# How a nanobody meets a face of PrtN: side chains at the interface

The target is pyocin activator protein PrtN from Acinetobacter, possibly one domain of it. The binder is a nanobody, a single antibody domain that grips mainly through three loops, CDR1, CDR2 and CDR3. Structures and outcomes here are all computed; no affinity has been measured.

Target sequence: MNSVRSKASQMMPSAIDIGLMLAMQYKRAIVPLALIIEDYMPHLSLKTANQRASKCDLPFPCFKIDGERSEYFVHLTEIATWLESLQKTSKQNWENIRC

Starting nanobody: QVQLQESGGGLVQAGGSLRLSCAASGYTSSINIMGWYRQAPGKEREFVAAISRLGTTNYADSVKGRFTISRDNAKNTVYLQMNSLKPEDTAVYYCAAKDIGSTRPDYWGQGTQVTVSS

Structure prediction before any mutation:
């Protein structure tokens, strides 16, 4: 009946977080920068994103697996850290507007 | 209020090695990314290497393979091992730190001189 929803609520501590949701979305620990830009920073061209990655001018660190010519990758946990900071800022902006 | 203190700079012959340290103090719980920038005379400051609290590293292409950044989270300290040093590596090296979510460094050290003689 409703036991599945009730069971899930009891079995899941307050630990459902952005990291878990991202893991279910991407189903891998390391994600190409291009996908992150497409999904979360679509105002940046990939060229601009790569330039920022090379200078550490993104809110998360990027790395290359196979040398200078390979694409940039990001650990999903670093994206989670970044998105959590945006969530905090967004909530603060919402509260400021209502006040 | 985060303070960054660099150490380990000096004079070294080309091909030699040097290890820089940077200790962070104050409200360090907000810091995710720490790293190193450098500025040679008459040039703009440039990125060298960075490491996150989780250990993810990023290197400038000019130092990749020669420099290694590492971090001791318990001591809030980052290290830059510089091997195979070249005269072109001569610069003032600045420690820098970013708060979680920041695009650019929020905190800077005073810098330490590294001089590589030929």
């Amino acid at each position: 009946m409703n036991s599945v929803r009730s069971k899930a609520s009891q079995m899941m501590p307050s630990a459902i977080d952005i990291g878990l949701m991202l893991a279910m979305q991407y189903k891998r620990a390391i994600v190409p920068l291009a996908l992150i830009i497409e999904d979360y920073m679509p105002h940046l061209s990939l060229k601009t994103a790569n330039q920022r990655a090379s200078k550490c001018d993104l809110p998360f660190p990027c790395f290359k697996i196979d040398g200078e010519r390979s694409e940039y990758f990001v650990h999903l946990t670093e994206i989670a850290t970044w998105l959590e900071s945006l969530q905090k800022t967004s909530k603060q902006n919402w509260e400021n507007i209502r006040c | 209020q985060v303070q960054l203190q660099e150490s380990g700079g000096g004079l070294v012959q080309a091909g030699g090695s040097l290890r820089l340290s940077c200790a962070a103090s104050g409200y360090t719980s907000s810091i995710n990314i720490m790293g190193w920038y450098r500025q040679a005379p008459g040039k703009e400051r440039e990125f060298v290497a960075a490491i996150s609290r989780l250990g993810t590293t990023n290197y400038a292409d000019s130092v990749k393979g020669r420099f290694t950044i590492s971090r001791d989270n318990a001591k809030n300290t980052v290290y830059l091992q510089m091997n195979s040093l070249k005269p072109e590596d001569t610069a003032v090296y600045y420690c820098a730190a970013k708060d979680i979510g920041s695009t650019r460094p929020d905190y800077w050290g005073q810098g330490t001189q590294v001089t590589v003689s030929s």

Residues are numbered sequentially along each chain, not by an antibody scheme.

How does the starting design sit? It is modelled against a stretch of target loop, Cys56 to Lys64, and the helix carrying Glu78, Thr81, Trp82 and Ser85. From CDR1, Ile33 rests on target Phe60. From CDR2, Ser52 and Thr56 hydrogen-bond to target Glu78, Leu54 touches Thr77, and Asn58 hydrogen-bonds to the backbone of Ala53. From CDR3, Lys98 hydrogen-bonds to the backbone of Cys56 and Leu58, Ile100 meets Thr81, and Thr103 lies against Asp57 and Leu58. Binder Phe47 covers Lys55 and Cys56, while binder Asp61 sits near target Glu68, which has the same charge.

This design is the first parent. Each candidate is compared with the parent of the moment and replaces it only if it is predicted to do better.

## The CDR2 edge and the tip of CDR3

What happens if CDR1 isoleucine 33 goes to phenylalanine and CDR2 asparagine 58 to arginine? Predicted affinity decreases sharply, and the parent stays. In the parent, Ile33 covers Phe60 and Asn58 holds the backbone of Ala53. The candidate's modelled complex is too uncertain to show what replaces those contacts, and the pairing hides which swap does the harm.

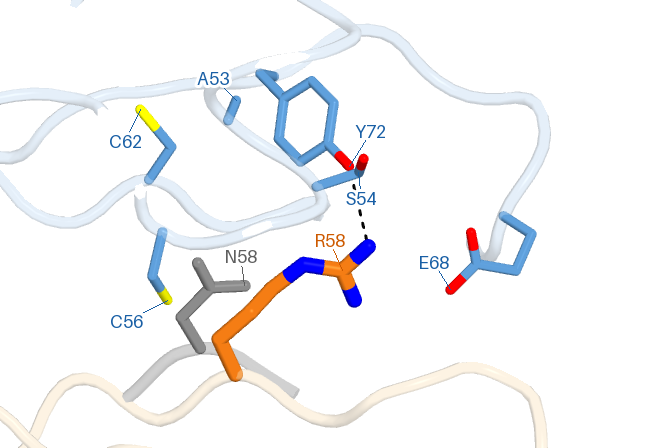
Asparagine 58 to arginine, with the old side chain gray, the new one orange, and target residues including Ala53, Cys56, Cys62 and Glu68 blue. These views use one predicted model apiece and draw its polar contacts as dashes; the text goes by what most predictions agree on, which may be fewer bonds.

What if CDR3 serine 102 becomes valine? This candidate falls far behind in the prediction, so the parent is kept. Ser102 only grazes target Leu58 and Pro59, and the candidate has no reliable modelled pose. The contacts do not explain so large a loss from so small a swap.

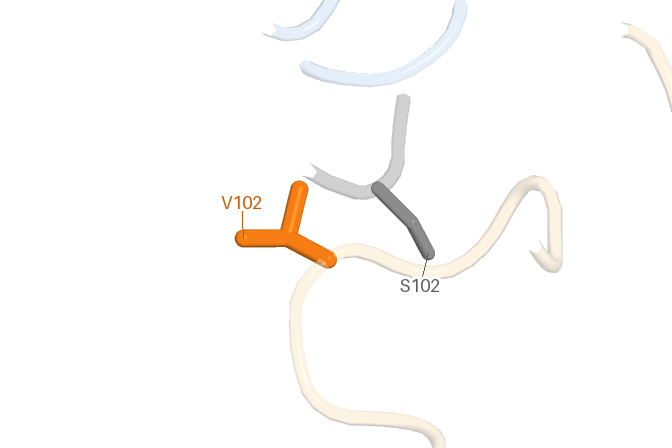
Serine 102 to valine, laid onto the earlier design's pose, with no target residue close enough to be drawn.

Can asparagine 58 go to leucine while CDR3 glycine 101 goes to proline? Predicted binding is reduced, and the parent remains. Leu58 packs against Cys56 but loses the hydrogen bond to the Ala53 backbone, which a hydrocarbon side chain cannot make. Pro101 reaches Leu86, and Thr103 trades Asp57 for Pro59. The lost hydrogen bond is a plausible cost, though the two swaps are not separated.

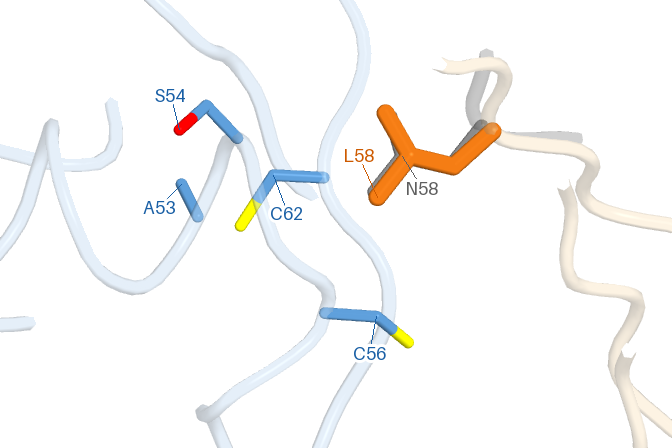
Asparagine 58 to leucine, near target residues Ala53, Ser54, Cys56 and Cys62.

How does CDR3 respond when lysine 98 becomes glutamate and glycine 101 becomes tyrosine? The candidate is predicted to bind much more weakly; the parent stands. Lys98 had hydrogen-bonded to the backbone of Cys56 and Leu58, but the new arrangement cannot be read with confidence. Glutamate reverses the charge in a neighbourhood that includes target Asp57, which may contribute, as may the bulky tyrosine.

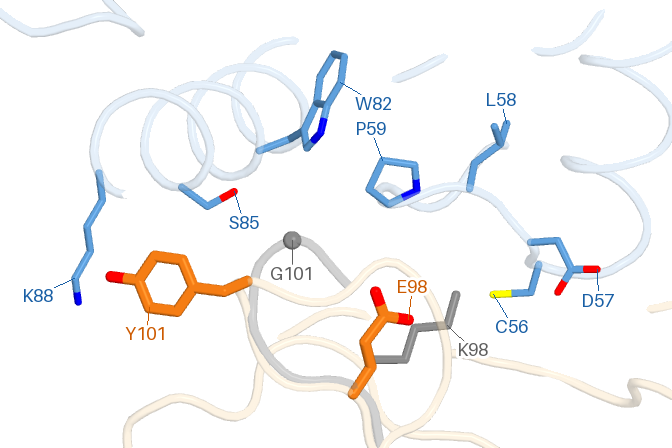
Lysine 98 to glutamate and glycine 101 to tyrosine, laid onto the earlier design's pose, near target residues including Cys56, Asp57, Leu58 and Trp82.

And glycine 101 to phenylalanine, alone? Computed binding goes down steeply, leaving the parent in place. Gly101 lies loosely beside Pro59, Trp82 and Ser85, and no dependable pose emerges for its replacement. A large aromatic ring is probably too bulky here.

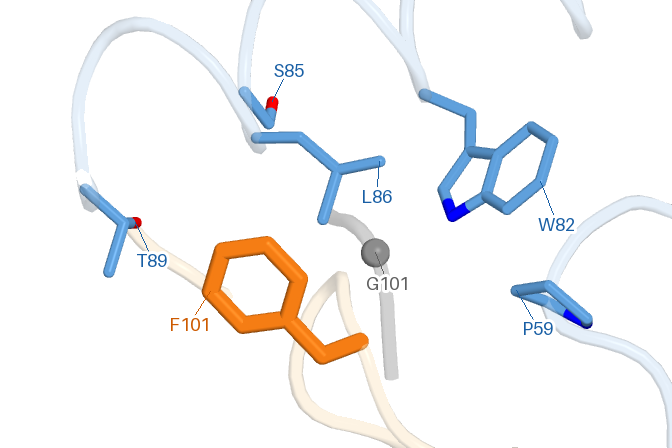
Glycine 101 to phenylalanine, near target residues Pro59, Trp82, Ser85, Leu86 and Thr89.

## The middle of CDR2, with its CDR1 and CDR3 neighbours

What if CDR2 threonine 56 and CDR3 isoleucine 100 both become leucine? Predicted affinity decreases by a wide margin, and the parent is retained. Thr56 had touched Pro61, Phe63, His75 and Glu78 while hydrogen-bonding to Glu78; Ile100 had met Thr81. The candidate's contacts are unresolved. Leucine cannot replace the hydrogen bond to Glu78, a likely handicap, but the second swap may matter too.

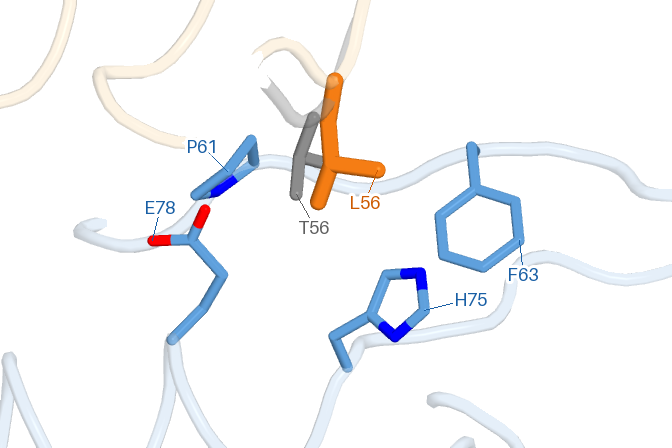
Threonine 56 to leucine, near target residues Pro61, Phe63, His75 and Glu78.

Does isoleucine 33 to tyrosine suit the loop around Phe60? This candidate comes out behind in the prediction, and the parent holds. Tyr33 leaves Phe60 and settles against Cys56 and Pro61 instead. The larger, more polar side chain seems a poorer match for this mostly nonpolar patch.

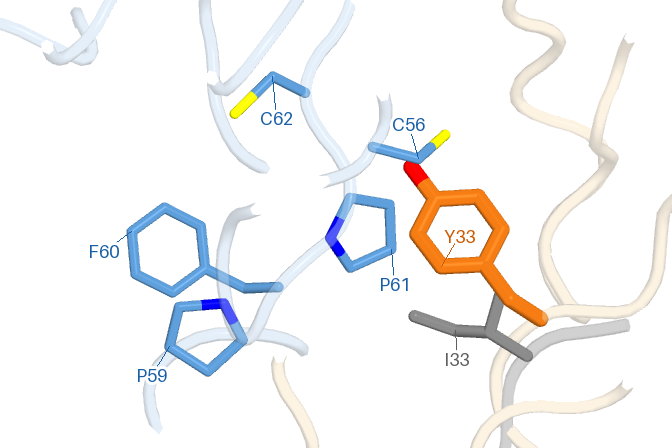
Isoleucine 33 to tyrosine, near target residues Cys56, Pro59, Phe60, Pro61 and Cys62.

What does CDR2 threonine 57 to aspartate do? Predicted binding is reduced, so the parent carries on. Thr57 lightly brushes Cys62 and Phe63; Asp57 of the binder keeps no lasting contact, and Thr103 loses Leu58. The likely problem is a new negative charge with no partner.

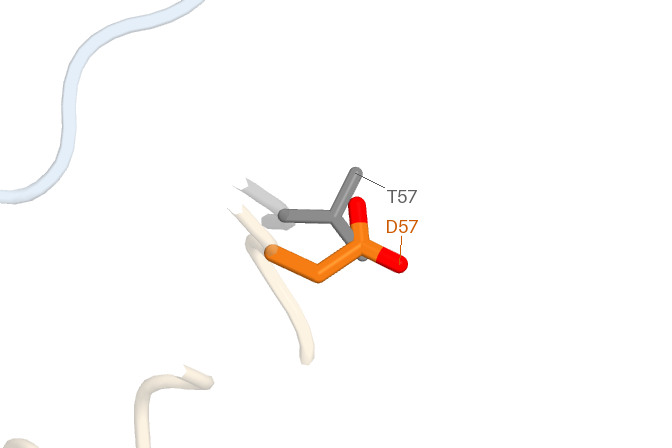
Threonine 57 to aspartate, with no target residue close enough to be drawn.

How does the CDR3 tip fare with isoleucine 100 to proline and glycine 101 to isoleucine? The candidate is predicted to bind more tightly and becomes the new parent. Pro100 gives up Thr81 for faint contact with Pro59, Trp82 and Ser85, while Ile101 packs against Ser85, Leu86 and Thr89. Thr103 loses Asp57. The added nonpolar surface at 101 plausibly helps, but proline's share is unknown.

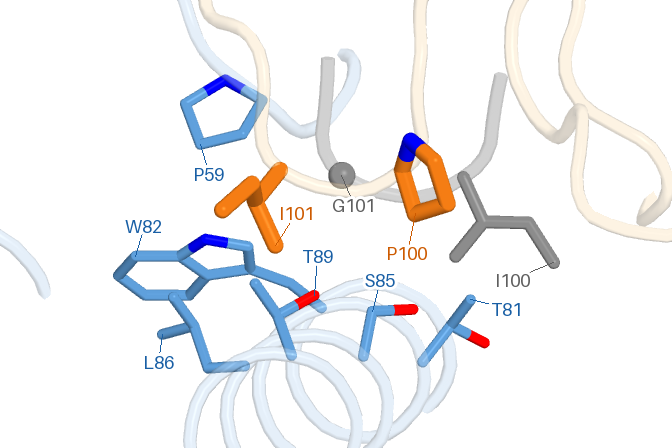
Isoleucine 100 to proline and glycine 101 to isoleucine, near target residues including Trp82, Ser85, Leu86 and Thr89.

On this parent, what does threonine 57 to isoleucine change? Predicted binding is essentially unchanged, and the parent is kept. Ile57 grazes the same Cys62 and Phe63. Elsewhere, Leu54 loses Glu78 and Arg104 loses Asp57. With so little contact at 57, an uncharged replacement appears to be tolerated.

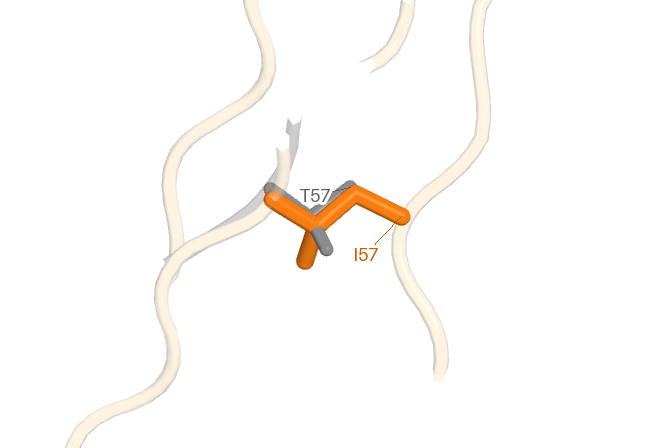
Threonine 57 to isoleucine, with no target residue close enough to be drawn.

What of threonine 56 to asparagine? Predicted affinity increases, and this candidate takes over as parent. Asn56 keeps the hydrogen bond to Glu78 and packs on His75 and Glu78, giving up Pro61 and Phe63. Its polar side chain probably suits these polar neighbours better.

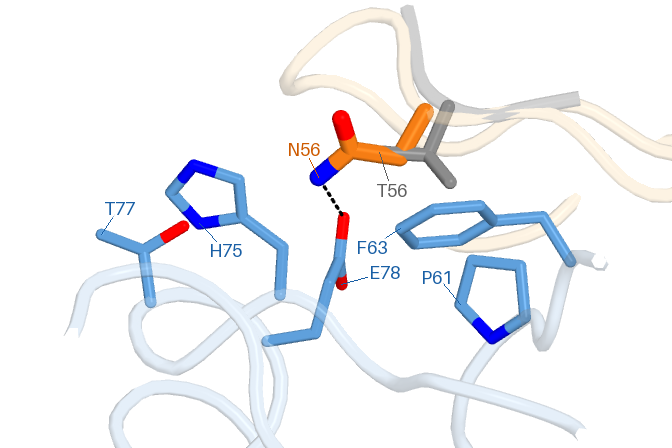
Threonine 56 to asparagine, near target residues Pro61, Phe63, His75, Thr77 and Glu78.

## Where CDR3 meets the helix, and the CDR2 base

What if asparagine 56 returns to threonine while isoleucine 101 becomes phenylalanine? Computed binding goes down heavily, and the parent stays. Thr56 still hydrogen-bonds to Glu78, and Phe101 still touches Leu86 and Thr89, though not Ser85. Ser30 gains hydrogen bonds to Ser85 and Thr89, but Asn32 loses its own to Glu78. Since returning to threonine alone would merely restore the previous parent, much of the loss probably involves the bulky ring.

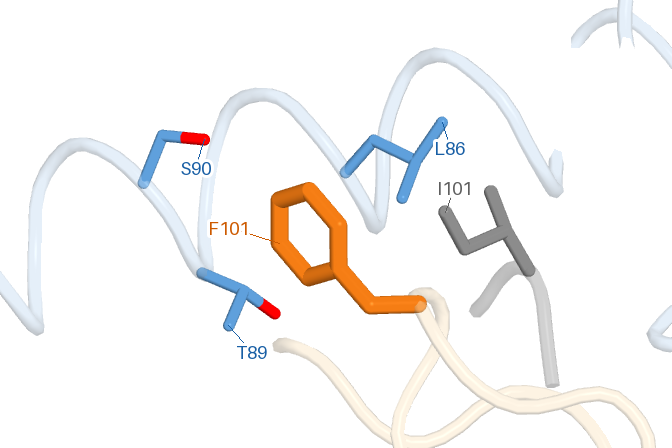
Isoleucine 101 to phenylalanine, with the old binder laid onto the new pose, near target residues Leu86, Thr89 and Ser90.

Is there room for leucine in place of CDR2 alanine 50? The candidate is predicted to bind far more weakly, and the parent remains. Leu50 still packs on Cys56, just as alanine does, while Ile33 loses Pro61. The extra bulk may crowd a tight spot.

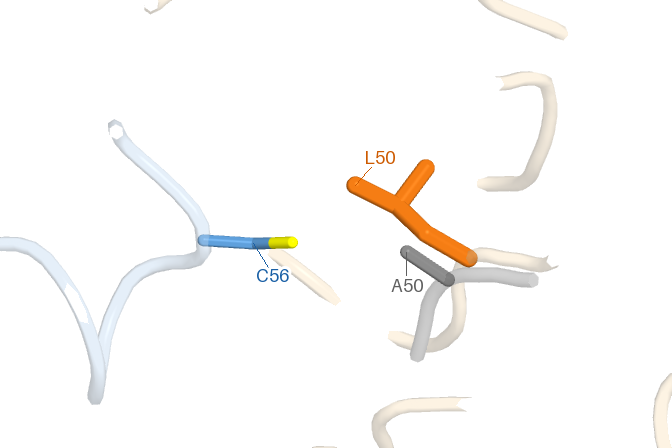
Alanine 50 to leucine, near target residue Cys56.

Does isoleucine 101 to valine matter? It comes out level with the parent in the prediction, so the parent is not replaced. Val101 keeps Ser85 and Leu86 but loses Thr89. The slightly shorter nonpolar side chain seems to do nearly the same job.

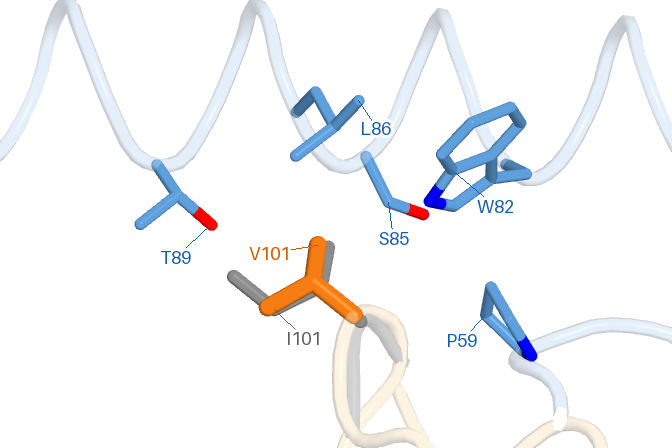
Isoleucine 101 to valine, near target residues Pro59, Trp82, Ser85, Leu86 and Thr89.

Can histidine stand in for lysine 98? Predicted affinity decreases, and the parent holds its place. His98 still hydrogen-bonds to the backbone of Cys56 and Leu58, and even adds packing on Cys56. Around it, however, Asn58 loses the Ala53 backbone, Ile101 loses Ser85 and Thr103 loses Leu58. These losses may outweigh new CDR1 contacts with Thr81, Ser85 and Gln92.

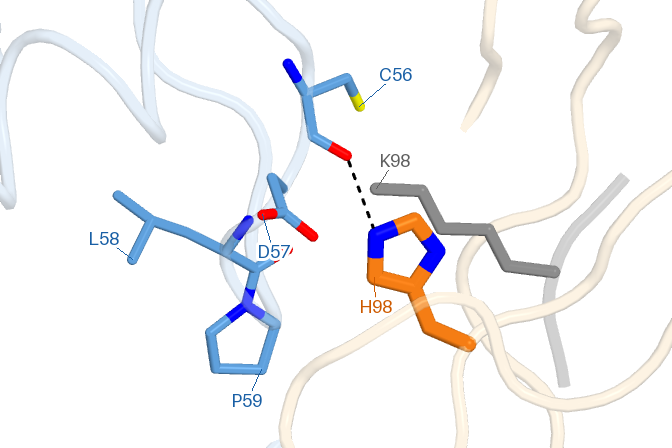
Lysine 98 to histidine, near target residues Cys56, Asp57, Leu58 and Pro59.

What about serine 102 to asparagine? Predicted binding is reduced, and the parent is unchanged. Asn102 skims Leu58 and Pro59 as serine does, and Pro100 even gains Ser85. The contacts offer no explanation for the loss.

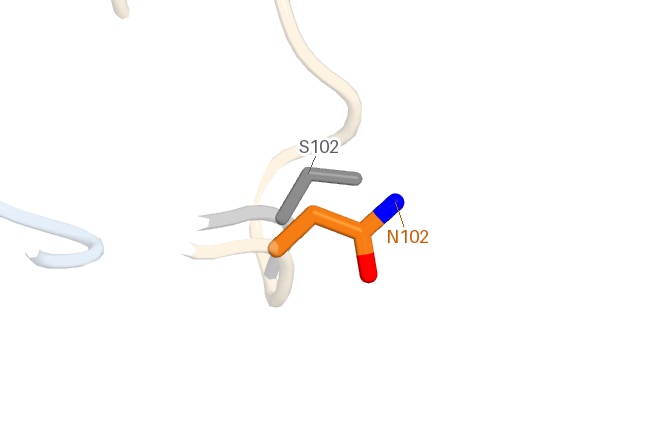
Serine 102 to asparagine, with no target residue close enough to be drawn.

## The outer CDR2 and CDR1 contacts

What if leucine 54 goes to proline and asparagine 58 to serine? Predicted affinity holds steady, and the parent stays. Pro54 loses Thr77 and barely meets Glu78. Ser58 exchanges the Ala53 backbone for a hydrogen bond to that of Cys62 and keeps Pro61; Ala50 loses Cys56. That replacement hydrogen bond may help preserve binding.

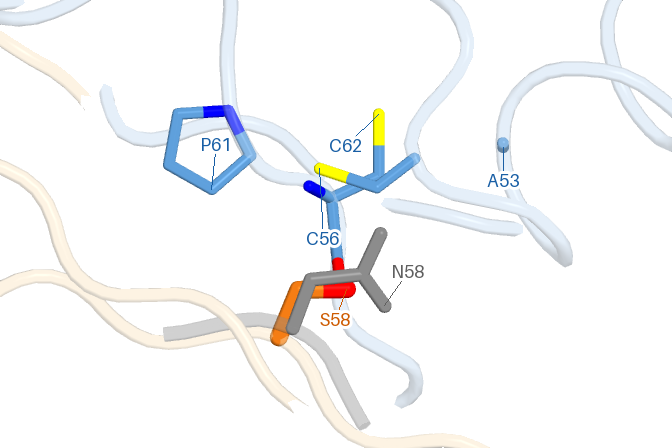
Asparagine 58 to serine, near target residues Ala53, Cys56, Pro61 and Cys62.

And leucine 54 to valine, by itself? There is no meaningful predicted difference, and the parent is kept. Val54 also loses Thr77 and only skims Glu78, suggesting that the contact with Thr77 contributes little.

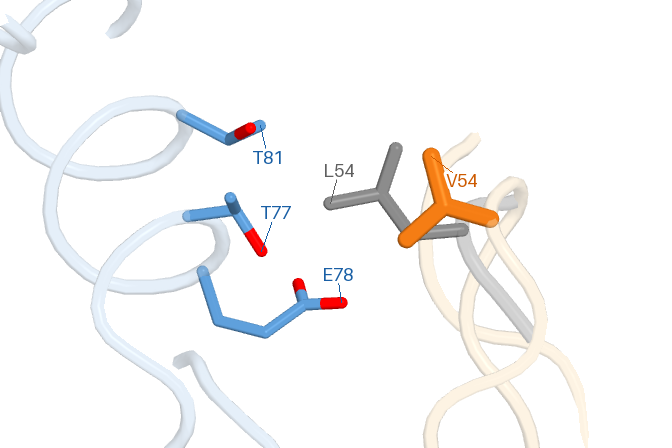
Leucine 54 to valine, near target residues Thr77, Glu78 and Thr81.

What does CDR1 asparagine 32 to tyrosine bring? Predicted binding is improved, and the candidate becomes the parent. Tyr32 retains the hydrogen bond to Glu78 and adds packing on Glu78 and Thr81. Asp61 forms a salt bridge with Lys64, and Pro100 gains Ser85, although Ile33 loses Pro61 and Thr103 loses Leu58. Tyrosine plausibly helps by pairing polarity with a broad aromatic surface.

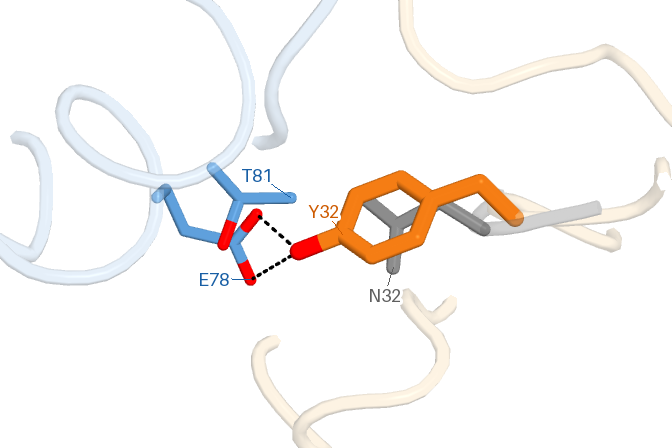
Asparagine 32 to tyrosine, near target residues Glu78 and Thr81.

## The assembled interface

Which design finishes ahead? It is this last parent, carrying Tyr32, Asn56, Pro100 and Ile101. It is predicted to bind far more tightly than the starting design, with a confidently modelled interface.

Best predicted design: QVQLQESGGGLVQAGGSLRLSCAASGYTSSIYIMGWYRQAPGKEREFVAAISRLGNTNYADSVKGRFTISRDNAKNTVYLQMNSLKPEDTAVYYCAAKDPISTRPDYWGQGTQVTVSS

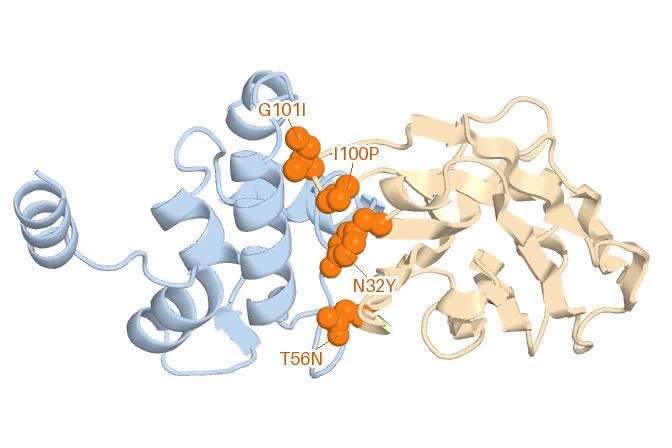
The whole final complex, with the target pale blue, the binder pale orange, and the side chains that differ from the start shown as orange spheres.

## What this target wants from a binder

What do the predictions favor? Opposite target Glu78, they favor polar side chains that can hydrogen-bond: Tyr32, which adds aromatic packing, and Asn56, which is preferred to threonine. Ser52 also hydrogen-bonds there but is never varied.

Against Ser85 and Leu86, position 101 favors a mid-sized nonpolar side chain, isoleucine or valine. Aromatic rings there do badly, clearly so for phenylalanine alone. Whether Pro100 helps by itself remains open.

Along the Cys56 to Phe60 loop, the predictions favor keeping Lys98, since histidine does worse even with its hydrogen bonds intact. Ile33 is preferred to tyrosine, Ala50 should stay small, and Ser102 is best left alone, for reasons the contacts do not show.

At 58, a side chain that hydrogen-bonds to the target backbone looks prudent: serine is tolerated, while leucine and arginine appear only in losing pairs. Positions 54 and 57 are more forgiving, though a negative charge at 57 is best avoided.